# Shaping a minibinder for ribosomal protein bL21

How does a small helical protein grip a surface made of strands and loops? This site on bL21, a protein of the bacterial large ribosomal subunit, mixes hydrophobic side chains with charges and exposed backbone. A binder has to cover the greasy parts while compensating polar groups for the water they lose.

All structures and binding outcomes here are computed, not measured.

The target sequence: MYAVVKTGGKQYKVAVGEKIKVEQIAADVGQEVVIDQVLAVGNGADLTVGAPLVSGASVKATVVAHGRHDKVRIFKMRRRKHYQKHGGHRQNFTELSITGITA

The starting 72-residue minibinder: QPSSISDATVARIARGGVENARGNGATSEEEIVYWVRELFEFYIEYGMPNLSAAERARYIRRAEELARRMLQ

The binder faces the target mainly through its first two helices. Each mutation is made in the working design, meaning the best so far, and judged against it.

## Phe42Trp

Is the Phe42Trp design predicted to be a poorer binder than the starting design?

Prediction: Yes, a far poorer binder. On binder helix 2, Phe42 nestles among target Tyr2, Ala3, Val4 and Lys13. With tryptophan, no reliable binding arrangement emerges, suggesting that the larger ring does not fit. Phenylalanine stays.

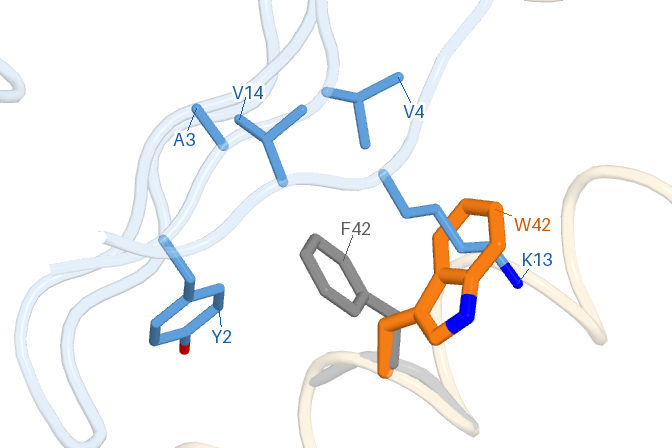
Phe42Trp laid onto the earlier pose, with the old side chain gray, the new one orange, and target Tyr2, Ala3, Val4, Lys13 and Val14 blue. Each close-up shows one of several predicted models, with close polar atoms joined by dashes; the text counts only contacts that most of the models share.

## Gly16Glu

Would Gly16Glu be expected to bind less well than the starting design?

Prediction: No, it would bind better. Gly16, on binder helix 1, only grazes target Val49 and Gly50, whereas glutamate rests against Val49. Its methylene groups probably supply useful packing, and replacing flexible glycine may also steady the helix. This becomes the working design.

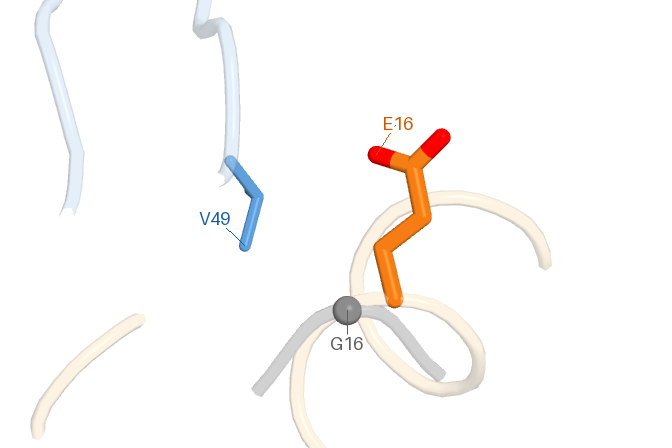
Gly16Glu beside target Val49.

## Asn20Tyr

Does Asn20Tyr show enhanced predicted affinity over the working design?

Prediction: No, greatly diminished. Asn20, on binder helix 1, hydrogen-bonds to the backbone of target Leu39, Gly50 and Pro52 and touches Val49. The tyrosine design cannot be placed with confidence. A bulky phenol probably cannot reproduce the bonds of a compact amide, so asparagine is kept.

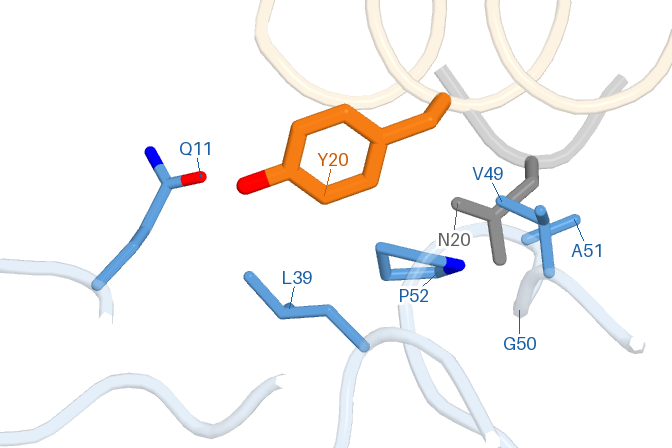
Asn20Tyr with target Gln11, Leu39 and Val49 through Pro52.

## Gly47Val

How would you describe the modelled impact of Gly47Val on binding?

Prediction: Strongly negative, most likely. Gly47, on binder helix 2, skims target Tyr2, Gly44 and Ala45. Valine presses against Ala45, while binder Pro2 loses its contact with that residue. Elsewhere, binder Asn24 gains a backbone hydrogen bond with target Pro52, and binder Trp35 meets target Gln11.

These gains do not explain the decline. Perhaps the position needs glycine's small size or backbone freedom. The mutation is dropped.

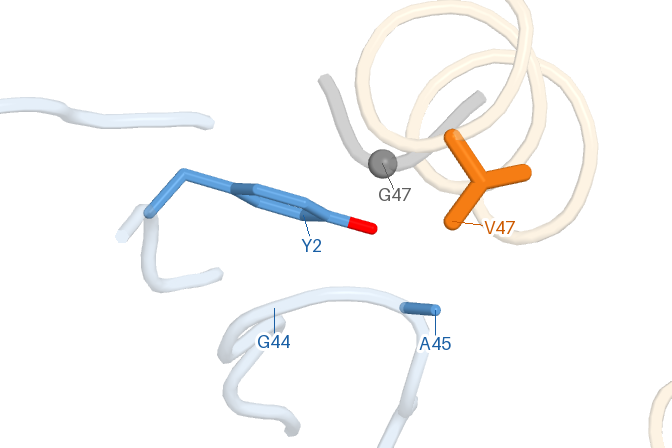
Gly47Val near target Tyr2, Gly44 and Ala45.

## Gly17Leu

Compared with the working design, does Gly17Leu have improved computed binding?

Prediction: Yes, binding improves. Gly17, on binder helix 1, hardly reaches target Val49, but leucine settles against it, plausibly shielding more hydrophobic surface from water.

Other contacts shift too. Binder Asn24, Trp35 and Leu39 gain packing against target Leu39, Gln11 and Val4, respectively. Target Leu47 loses its backbone hydrogen bond with binder Arg12 and its packing with binder Ile13 and Leu39. Leu17 joins Glu16 in the working design.

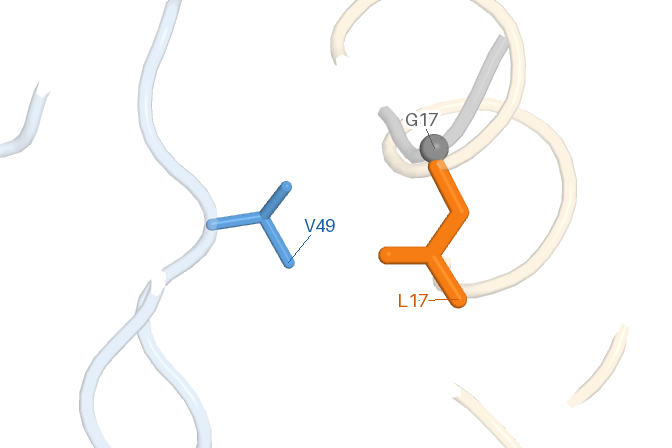
Gly17Leu next to target Val49.

## Leu17Ile

What happens to predicted affinity when Leu17Ile is introduced?

Prediction: Affinity falls sharply. Leucine lies against target Val49, yet its isomer yields no dependable complex. Isoleucine branches at the beta carbon, right beside the backbone, which suits a helix less well and may put bulk in the wrong place. Leucine remains.

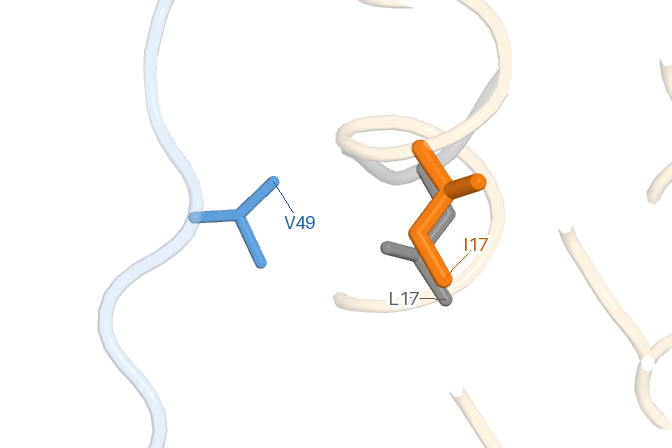
Leu17Ile overlaid on the earlier pose, with target Val49.

## Tyr43Glu

Is Tyr43Glu modelled as a poorer binder than the working design?

Prediction: Yes, a much poorer one. Tyr43, on binder helix 2, hydrogen-bonds to the backbone of target Ala45 and leans on Ala45 and Leu47. With glutamate, the binder's placement is uncertain. A shorter, charged side chain probably cannot match tyrosine's combination of packing and reach. Tyrosine is retained.

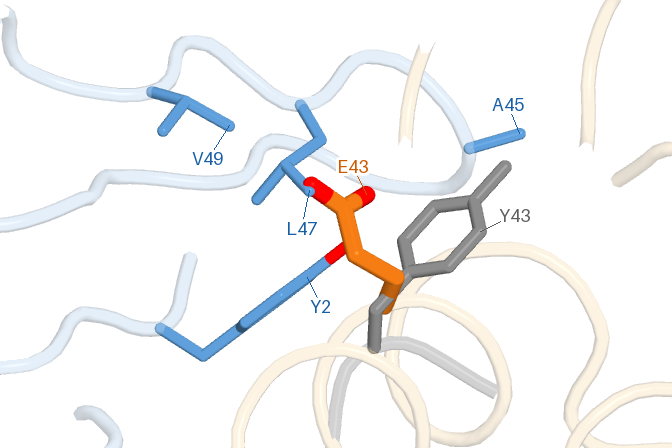
Tyr43Glu on the earlier pose, with target Tyr2, Ala45, Leu47 and Val49.

## Tyr46Met

Would Tyr46Met be predicted to bind less well than the working design?

Prediction: No, about as well. Tyr46, on binder helix 2, contacts target Tyr2, Ala15 and Glu18 and hydrogen-bonds to Glu18. Methionine keeps only the Tyr2 contact, and binder Phe42 loses touch with target Ala3. The Glu18 bond thus seems dispensable when a flexible hydrophobic chain still reaches Tyr2. With no clear gain, Tyr46 stays.

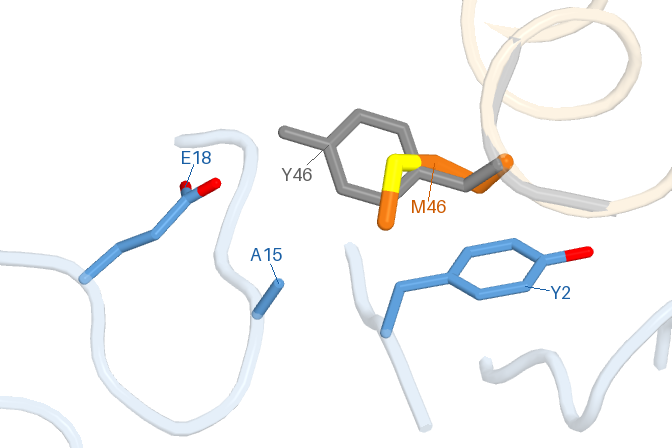
Tyr46Met with target Tyr2, Ala15 and Glu18.

## Glu38Arg

Does Glu38Arg enhance computed affinity over the working design?

Prediction: No, it diminishes it. Glu38, on binder helix 2, forms a salt bridge with target Lys13, whereas arginine merely brushes target Gln11. Binder Phe42 trades target Tyr2 and Ala3 for Gln11. Binder Leu39 picks up target Gln11 and Leu39, and binder Asn24 loses its packing against the latter.

Reversing the charge near a lysine probably costs an attraction and unsettles the neighbouring contacts. Glutamate is kept.

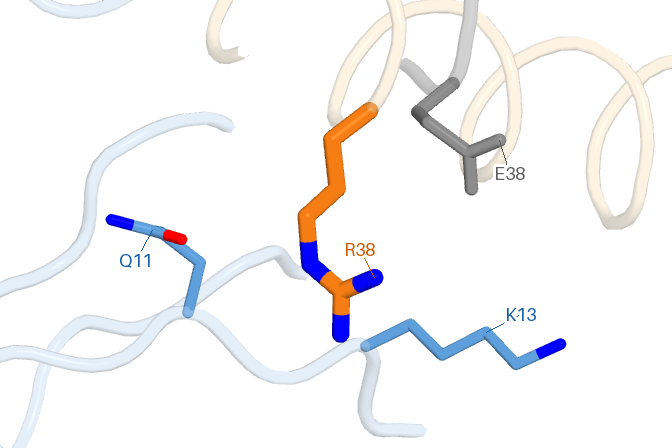
Glu38Arg beside target Gln11 and Lys13.

## Thr9Arg

What impact is Thr9Arg expected to have on binding?

Prediction: Negligible, most likely. Thr9, on binder helix 1, has no consistent contact with the target, while arginine hydrogen-bonds to the backbone of target Ala45. The cost of restraining and desolvating a long side chain may cancel that benefit. The mutation is not carried forward.

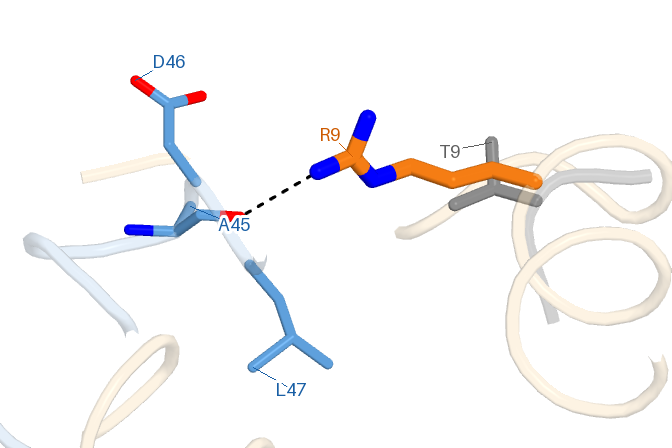
Thr9Arg near target Ala45, Asp46 and Leu47.

## Leu17Val

Set against the working design, does Leu17Val improve predicted binding?

Prediction: No, binding declines steeply. Leucine's contact with target Val49 gives way to a complex too uncertain to interpret. Valine is shorter and, like isoleucine, beta-branched, which strengthens the inference that this helical position dislikes branching near the backbone. The working design is unchanged.

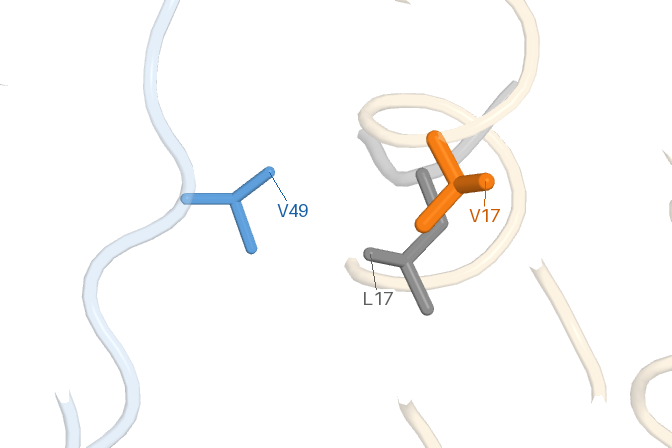
Leu17Val superimposed on the earlier pose, beside target Val49.

## Tyr46Val

What happens to modelled affinity when the binder carries Tyr46Val?

Prediction: Affinity drops a long way. Tyrosine spans target Tyr2, Ala15 and Glu18, but the valine design finds no convincing fit. Since methionine is tolerated, losing the ring or hydroxyl is unlikely to be the whole cause. Valine may be too short to reach Tyr2, or awkward in the helix. It is set aside.

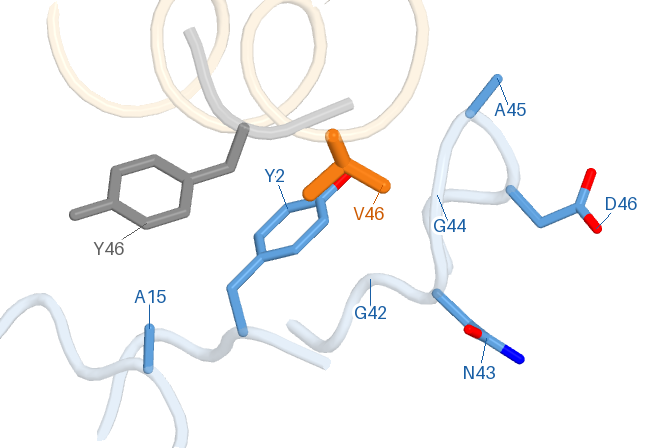
Tyr46Val on the earlier pose, with target Tyr2, Ala15 and Gly42 through Asp46.

## Tyr43Ile

Is Tyr43Ile expected to be a poorer binder than the working design?

Prediction: Yes, far poorer. Tyrosine covers target Ala45 and Leu47 and bonds to the Ala45 backbone, while isoleucine leaves the binding mode unresolved. With both glutamate and isoleucine faring badly, neither polarity nor hydrophobicity alone appears sufficient. Tyr43 stays.

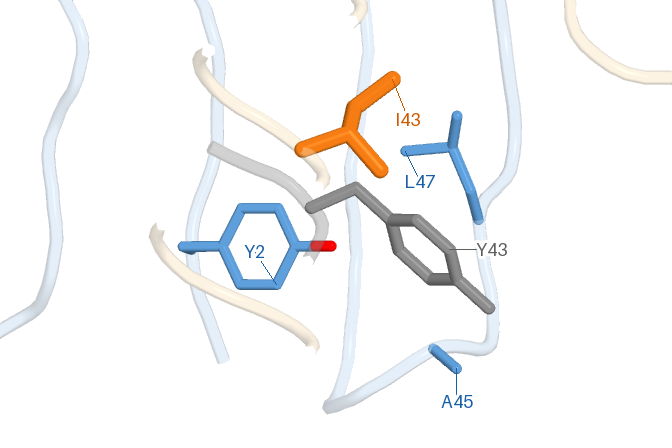
Tyr43Ile with target Tyr2, Ala45 and Leu47.

## Leu17Met

Would Leu17Met, as modelled, bind less well than the working design?

Prediction: Yes, less well. Where leucine sits against target Val49, methionine makes only glancing contact with target Leu47 and Val49. Its unbranched chain suits a helix, which may explain a milder loss than with isoleucine or valine, but it seems to pack less snugly than leucine. Leu17 is kept.

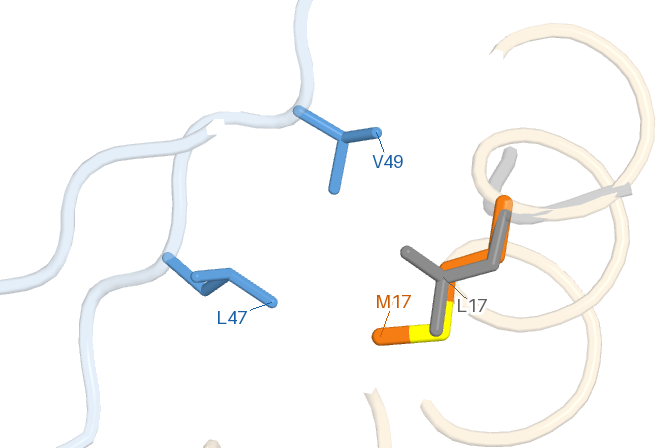
Leu17Met near target Leu47 and Val49.

## Leu39Trp

Does Leu39Trp in the binder show enhanced predicted affinity over the working design?

Prediction: No, severely diminished. Binder Leu39, on helix 2, rests against target Val4. Tryptophan gives no trustworthy complex, possibly because its rigid double ring cannot fit where leucine meets the target strand. The mutation is discarded.

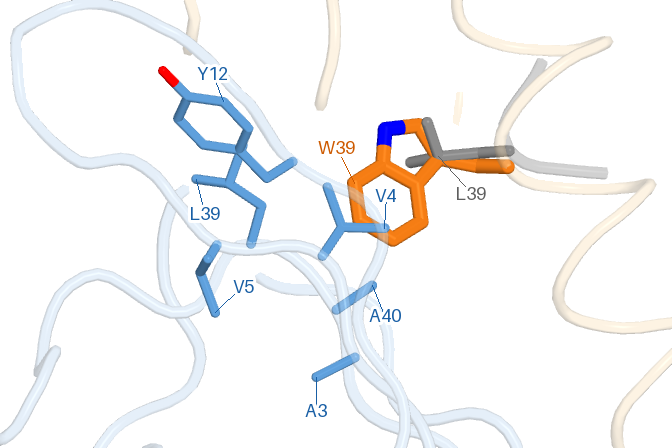
Binder Leu39Trp on the earlier pose, with target Ala3, Val4, Val5, Tyr12, Leu39 and Ala40.

## Leu39Arg

How would you describe the computed impact of Leu39Arg in the binder?

Prediction: Very negative, most likely. The leucine that meets target Val4 becomes a long, charged residue, and the binder has no well-defined placement. Burying charge against valine is probably costly. Together with tryptophan, this points to a need for both moderate size and hydrophobicity. Leucine stays.

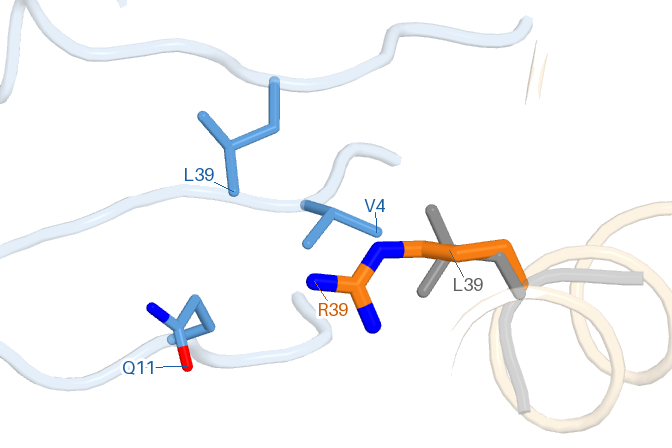
Binder Leu39Arg on the earlier pose, with target Val4, Gln11 and Leu39.

## The resulting design

The best design overall is Gly16Glu/Gly17Leu: QPSSISDATVARIARELVENARGNGATSEEEIVYWVRELFEFYIEYGMPNLSAAERARYIRRAEELARRMLQ

It is predicted to bind far better than the starting design, with a confidently modelled interface. Both mutations replace helix 1 glycines with side chains that lie against target Val49.

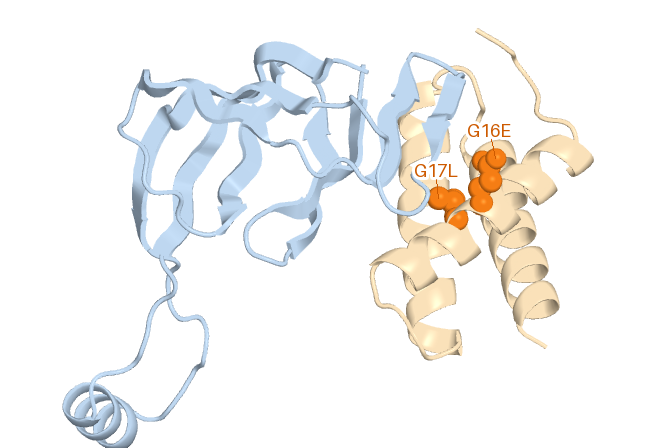
The whole final complex, with the target pale blue, the binder pale orange and the Gly16Glu/Gly17Leu side chains as orange spheres.

## What bL21 wants from a binder

On binder helix 1, the predictions favor covering target Val49 with glutamate at position 16 and leucine at 17. Beside them, the compact amide of Asn20 bonds to exposed target backbone.

On binder helix 2, they favor Glu38 opposite target Lys13, Leu39 against target Val4, and Phe42 over the target's Tyr2 to Val4 strand. Binder Tyr43 supplies both a ring for packing and a hydrogen bond to target Ala45. Position 46 accepts tyrosine or methionine, both of which reach target Tyr2, and position 47 prefers glycine to valine.

The predictions argue against beta-branched replacements at binder positions 17, 43, 46 and 47, extra aromatic bulk at 20, 39 and 42, arginine at 38 or 39, and glutamate at 43. An added hydrogen bond does not ensure a gain, so look first for side chains whose shape and charge match the surface they face.